Researcher: What surface does the binder cover? The target is an antitoxin Xre/MbcA/ParS-like toxin-binding domain-containing protein from Microvirga, possibly a single domain of it, and the binder is a nanobody.

Target sequence: MSETFTPYTKTHTDLLLEKAIIHLDSQINGLRSLKGSGPEIAAVIGKAHEVFGDLGALWLVRHNQVLQSVPLDIILQGKMDRVLQLLSQIEYGVYI

Starting nanobody: QVQLVESGGGSVQAGGSLRLSCAASGSLSSFKLLAWFRQAPGKGREGVAVIGRNINYADAVKGRFTISQDNAKNTLYLQMNSLKPEDTAMYYCAASKGYPFYVGIVGPEDMDYWGQGTQVTVSS

Modeller: It covers a largely hydrophobic patch including the target's V51, F52, W59 and I90, together with the C-terminal tail, G93 to I96. The nanobody's CDR3 loop reaches across both, while CDR2 meets the target's E91, Y92 and tail. Numbering runs sequentially along each chain, without an antibody scheme. All structures and binding outcomes here are predictions from a modeled interface, not measurements.

Researcher: Mutations are in the nanobody, and each variant is compared with the template, the best design so far. What do A58K and V103N do?

Modeller: They are strongly disfavored by the calculation. Binder A58 in CDR2 only grazes target I96, while V103 in CDR3 rests against the target's Q89, I90 and G93. The variant has no reliable placement, so its contacts are unknown. A polar amide may suit the surface around I90 poorly, but the lysine could also be responsible.

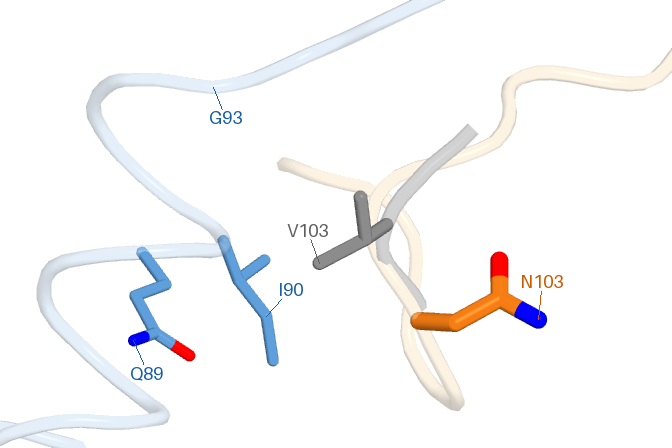
V103N beside target Q89, I90 and G93, with the old side chain gray, the new one orange and target residues blue. The close-ups each come from a single predicted structure, whose polar contacts are dashed; the description keeps to bonds found in a majority of the models.

Researcher: How about L33F in CDR1 with F101Y in CDR3?

Modeller: Computed binding goes down sharply, and the arrangement becomes uncertain. In the template, L33 touches target V94, and F101 lies against the target's F52, W59 and R62, its backbone hydrogen-bonded to W59. Both replacements are larger, so crowding is plausible at either site.

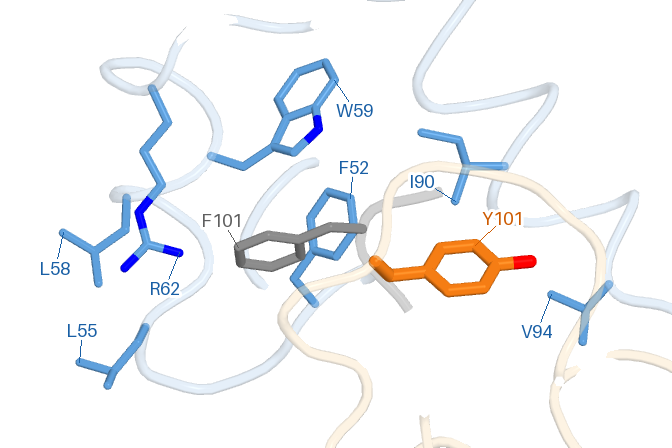
F101Y with target F52, L55, L58, W59, R62, I90 and V94.

Researcher: And Y102F with I105K, both in CDR3?

Modeller: That pair is predicted to boost binding, and it becomes the template. Binder 102 just brushes target I90 with either ring. I105 touches target I96, whereas K105 reaches Y95 as well, perhaps because its long hydrocarbon stem can lie along the tail. Binder R53 gains a hydrogen bond to target Y92, while V103 and G104 lose their contacts with target G93. Neither mutation can be credited alone.

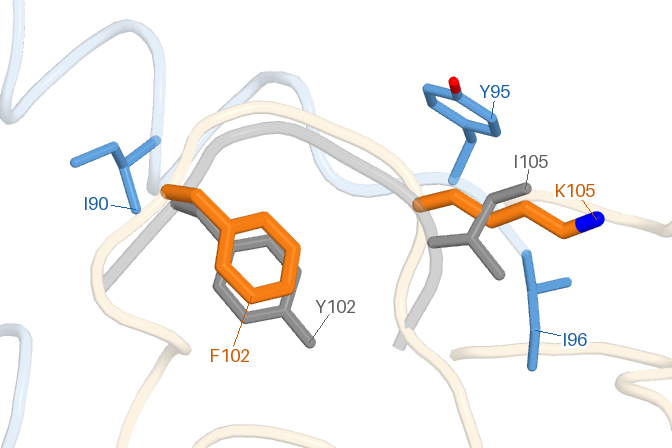
I105K and Y102F near target I90, Y95 and I96.

Researcher: What happens with F101Y and V103A?

Modeller: The calculation heavily disfavors them. Y101 keeps the target's F52, W59 and R62, but loses the template's contact with L58 and its backbone hydrogen bond to W59. The smaller A103 keeps target I90 and loses Q89. Binder L33 also leaves target V94, although G104 regains its backbone bond to target G93. Thinner hydrophobic packing probably outweighs that gain.

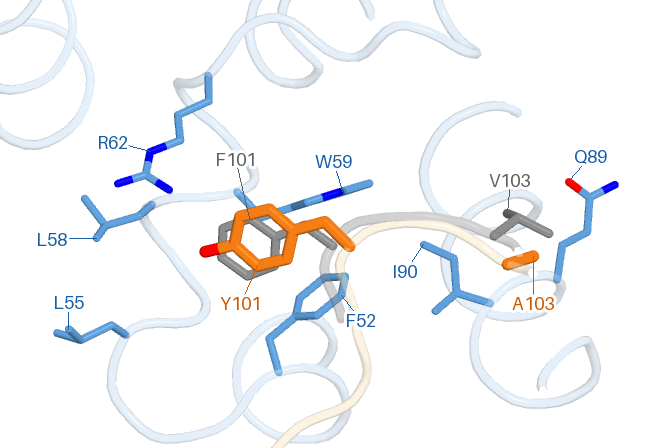
F101Y and V103A among target F52, L55, L58, W59, R62, Q89 and I90.

Researcher: What about Y99W and K105Y in CDR3?

Modeller: They are predicted to diminish binding greatly, leaving no dependable model of the complex. Binder Y99 nestles among the target's V51, F52, I90, E91 and V94, with a backbone hydrogen bond to V51. Tryptophan may not fit there, and tyrosine at 105 replaces the flexible chain beside target Y95 and I96 with a rigid ring.

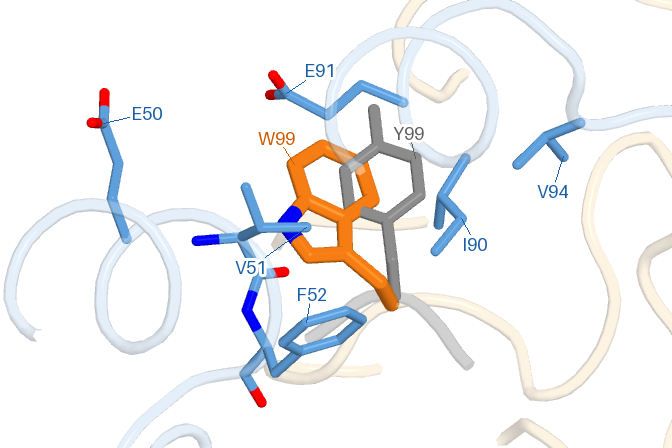
Y99W overlaid on the template's pose, with target E50, V51, F52, I90, E91 and V94.

Researcher: How does L33P fare with G98D in CDR3?

Modeller: Computed binding drops steeply, with no settled binding position. Proline removes the leucine that meets target V94 and restricts the backbone. Binder G98 skims the target's V51, F52 and G53, so aspartate might force a charge into a tight space near target E50.

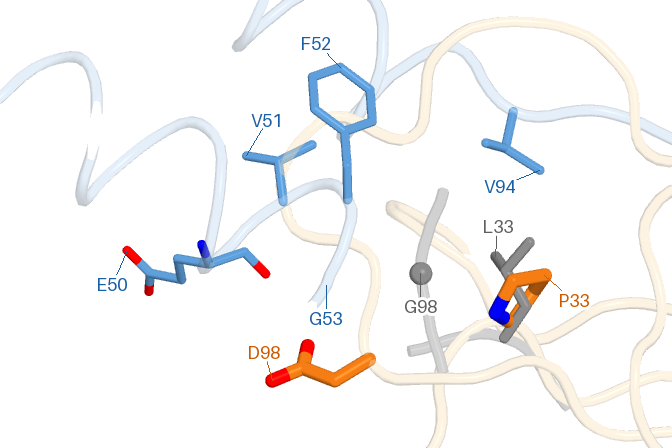
G98D and L33P superimposed on the template's pose, with target E50, V51, F52, G53 and V94.

Researcher: Take Y99K with V103I.

Modeller: This variant is strongly disfavored by the calculation, and its pose is unresolved. Lysine replaces the ring between target V51, I90 and V94 with a slender, charged chain. Isoleucine adds only one carbon beside target Q89 and I90. I suspect the lost ring, though the pair does not isolate it.

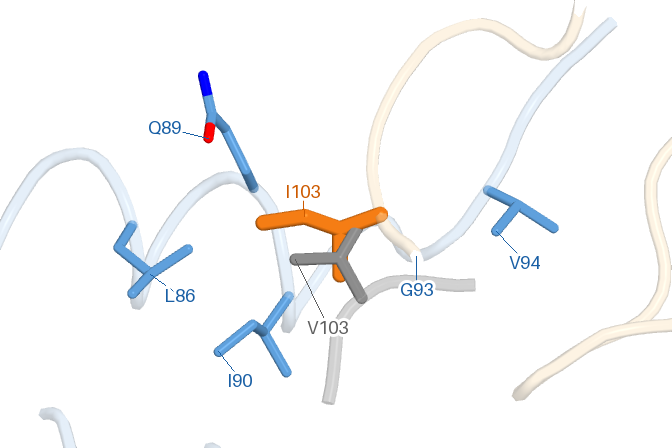
V103I with target L86, Q89, I90, G93 and V94.

Researcher: What comes of N54Y in CDR2 and P100G in CDR3?

Modeller: A large fall in computed binding, with no trustworthy placement. Binder N54 hydrogen-bonds to the backbone of target Y92, a bond tyrosine may be unable to reproduce. P100 has only glancing contact with target F52 and I90, but its rigidity may hold the neighboring Y99 and F101 in place, and glycine would loosen that.

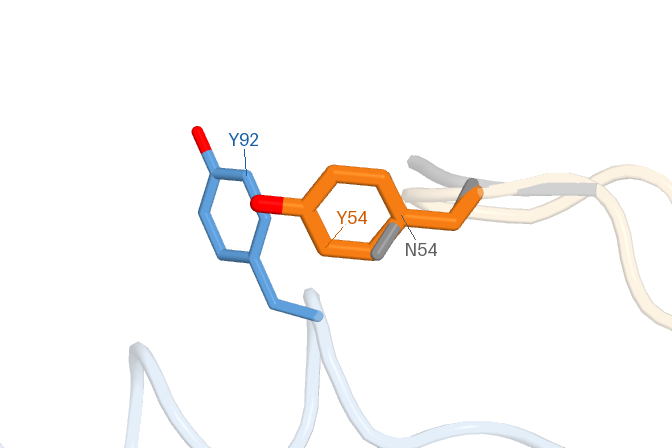
N54Y beside target Y92, laid onto the template's pose.

Researcher: And Y57G in CDR2 with V103T?

Modeller: Together they are predicted to diminish binding substantially, and the new contacts cannot be established. Binder Y57 hardly reaches target I96, but glycine could destabilize the local backbone. Threonine keeps valine's shape while putting a hydroxyl near target I90, which may be costly without a hydrogen-bond partner.

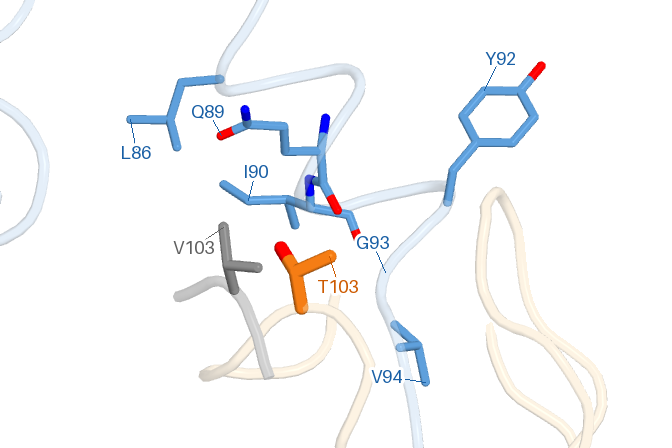
V103T overlaid on the template's pose, with target L86, Q89, I90, Y92, G93 and V94.

Researcher: What does F101V do alongside K105I?

Modeller: Computed binding goes far down, and the nanobody finds no convincing position. Valine is probably too short to span the target's F52, L58, W59 and R62 as F101 does. K105I restores the starting isoleucine, which sits against target I96 in the starting complex, so the lost ring is the likelier cause.

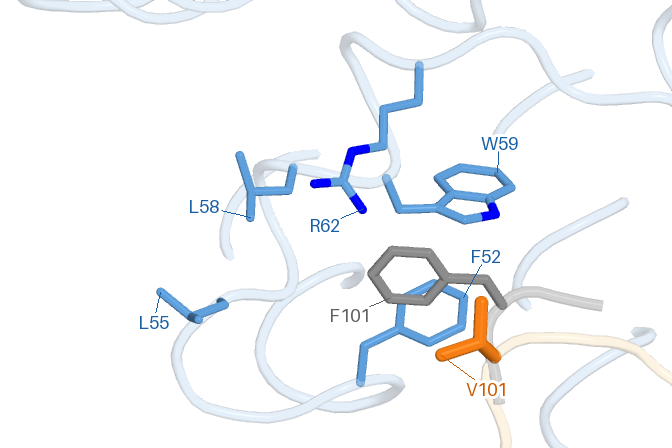
F101V with target F52, L55, L58, W59 and R62.

Researcher: How about V50L in CDR2 with V103L?

Modeller: Computed binding is essentially unchanged, and the template stays. L103 keeps valine's contacts with target Q89 and I90. Binder 50 trades target V94 for Y95 while keeping I96. Binder Y99 gains a hydrogen bond to the backbone of target E91, but L33 loses target V94 and V106 loses target I96. The gains and losses appear to cancel.

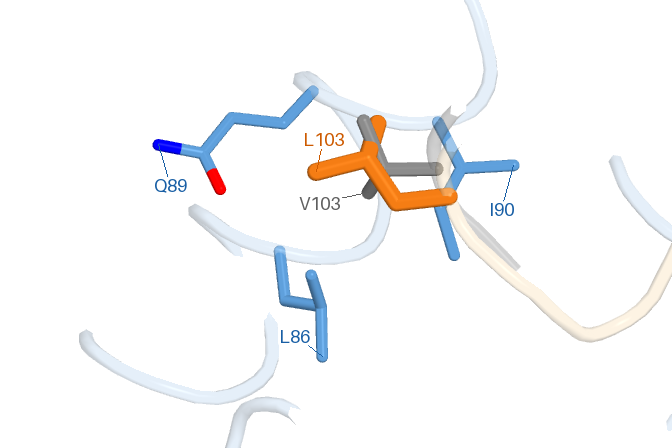
V103L beside target L86, Q89 and I90.

Researcher: What of L33G with P100I?

Modeller: The calculation disfavors them by a wide margin and gives no credible pose. Glycine removes the side chain touching target V94. Isoleucine adds bulk near target F52 and I90 while giving up proline's backbone restraint. Either could unsettle the interface.

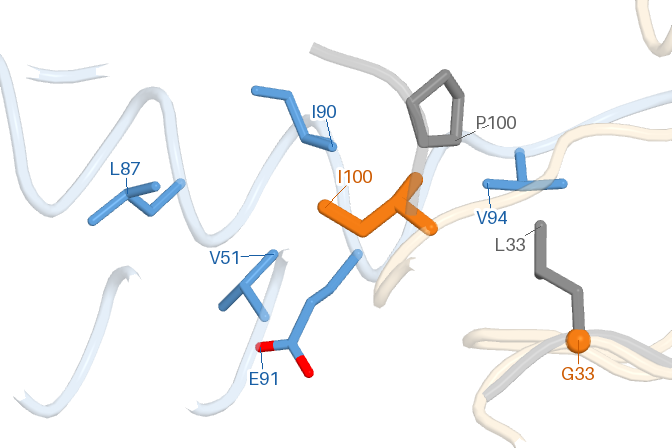
P100I and L33G superimposed on the template's pose, with target V51, L87, I90, E91 and V94.

Researcher: And A35S in CDR1 with N54R?

Modeller: Computed binding goes up, and both are carried into the template. Binder 35 remains at the fringe of target I96. R54 gives up asparagine's hydrogen bond to the backbone of target Y92 and lies against that residue instead, as arginine's long stem and flat tip often do with aromatics. Binder R53 swaps its hydrogen bond to Y92 for a salt bridge with target E91. The visible changes cluster in CDR2, but serine may contribute too.

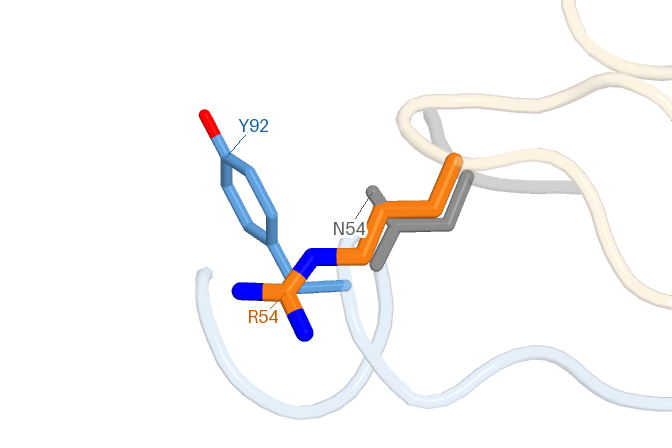
N54R beside target Y92.

Researcher: What happens with Y99R and G104D in CDR3?

Modeller: They are predicted to diminish binding severely, with the docking left uncertain. Arginine brings charge into Y99's mostly hydrophobic site, despite target E91 nearby. Binder G104 forms a backbone hydrogen bond with target Y95, and that close approach may leave no room for aspartate.

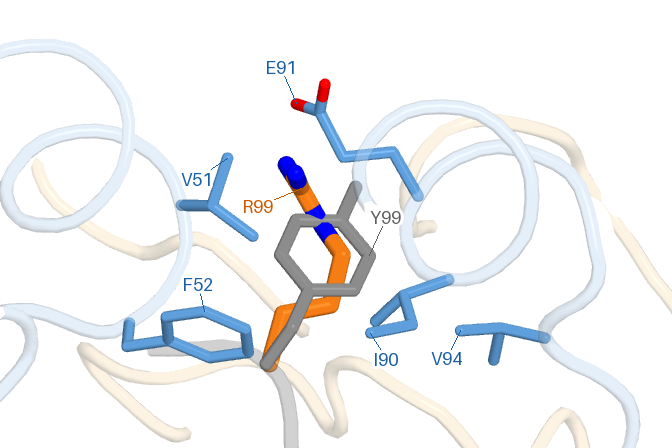
Y99R overlaid on the template's pose, with target V51, F52, I90, E91 and V94.

Researcher: And Y99K with G104Y?

Modeller: Again computed binding falls a long way, and no reliable pose emerges. The ring against target V51, I90 and V94 is gone, and a bulky one appears where binder G104 pairs with target Y95. Both changes could hurt.

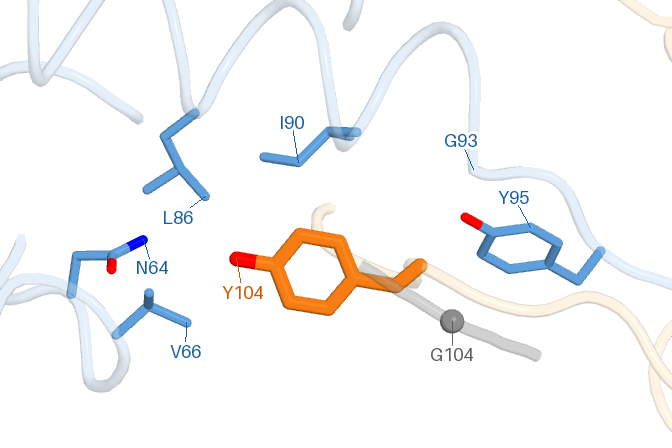
G104Y with target N64, V66, L86, I90, G93 and Y95.

Researcher: How do L33T and G104P fare?

Modeller: They are strongly disfavored by the calculation, with no well-defined complex. Threonine is shorter and more polar than the leucine touching target V94. Proline lacks a backbone NH and cannot adopt many of glycine's conformations, so it could disrupt the pairing with target Y95.

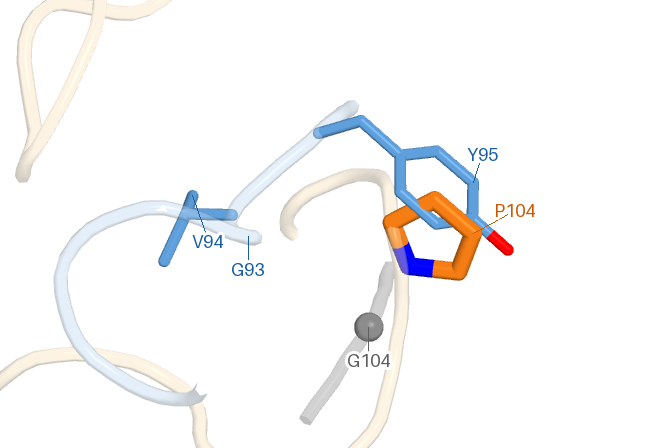
G104P laid onto the template's pose, with target G93, V94 and Y95.

Researcher: What about K32L in CDR1 with G98T?

Modeller: Computed binding goes down markedly, and the placement is doubtful. Binder K32 hydrogen-bonds to the backbone of target E50, which a leucine side chain cannot do. Threonine may also crowd the target's V51, F52 and G53, which G98 only skims.

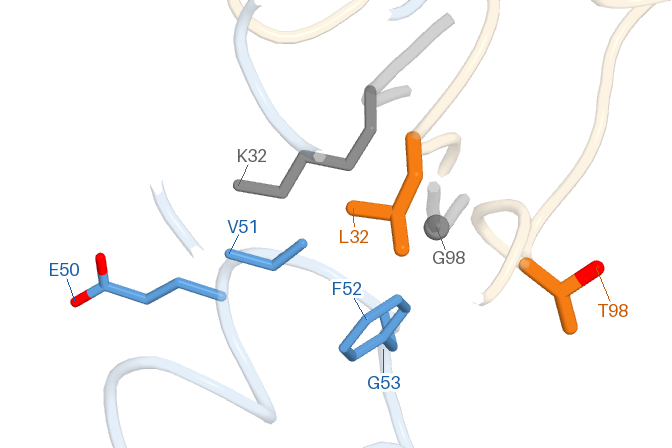
K32L and G98T with target E50, V51, F52 and G53.

Researcher: And Y57I with S96R in CDR3?

Modeller: This variant is favored by the calculation and becomes the template. Binder 57 loses its faint contact with target I96, and binder 96 has no persistent target contact as serine or arginine. Binder N56 shifts its hydrogen bond from the backbone of target V94 to that of I96. These contacts do not really explain the gain, which may be indirect.

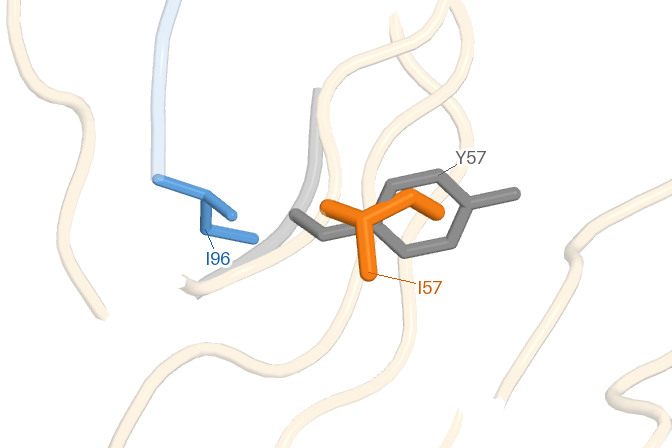
Y57I near target I96.

Researcher: What do R54A and Y99R do?

Modeller: They are predicted to diminish binding greatly, and the pose cannot be trusted. Alanine removes most of the side chain lying against target Y92, while arginine replaces the ring among target V51, I90, E91 and V94. Either loss could account for it.

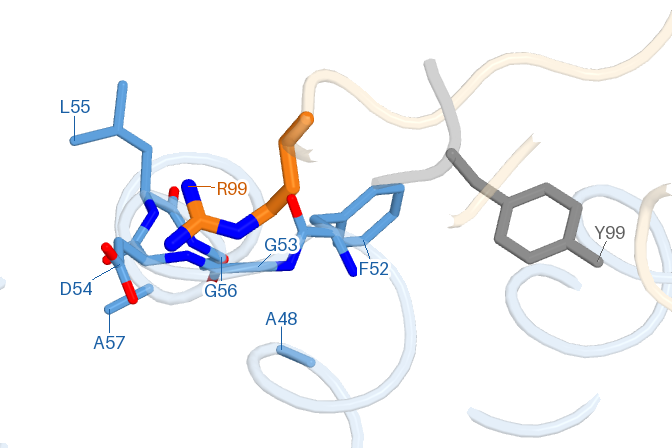
Y99R superimposed on the template's pose, with target A48, F52, G53, D54, L55, G56 and A57.

Researcher: Which design comes out best overall?

Modeller: The one carrying A35S, N54R, Y57I, S96R, Y102F and I105K. Its computed binding is far above that of the starting nanobody, and its interface is modeled with confidence.

Final nanobody: QVQLVESGGGSVQAGGSLRLSCAASGSLSSFKLLSWFRQAPGKGREGVAVIGRRINIADAVKGRFTISQDNAKNTLYLQMNSLKPEDTAMYYCAARKGYPFFVGKVGPEDMDYWGQGTQVTVSS

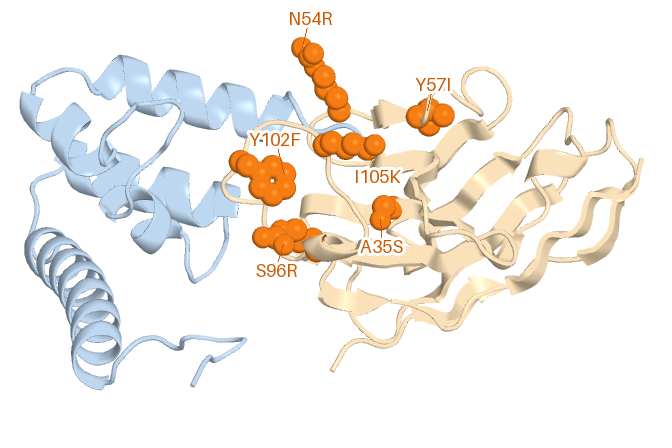
The whole final complex, with the target pale blue, the binder pale orange and side chains that differ from the start as orange spheres.

Researcher: So what does this target want from a binder?

Modeller: The predictions favor two aromatic anchors in CDR3: Y99 against the target's V51, I90, E91 and V94, and F101 against its F52, L58, W59 and R62. Between target Q89 and I90, binder 103 suits valine, with leucine apparently tolerated.

For the target's tail, they favor G104 and V106 pairing their backbones with Y95, K105 lying alongside, and hydrophobic L33, F37, V50 and V106 covering V94 and I96. At the rim, binder R53 and R54 meet target Y92, while K32 and N56 hydrogen-bond to the backbones of target E50 and I96, respectively.

They argue against replacing either anchor, even with another aromatic, putting polar side chains at binder 103, adding bulk at G98 or G104, or changing L33 or P100. Because the mutations come in pairs, these cautions are inferences about each position. The predicted gains come from keeping that core and adjusting the residues around it.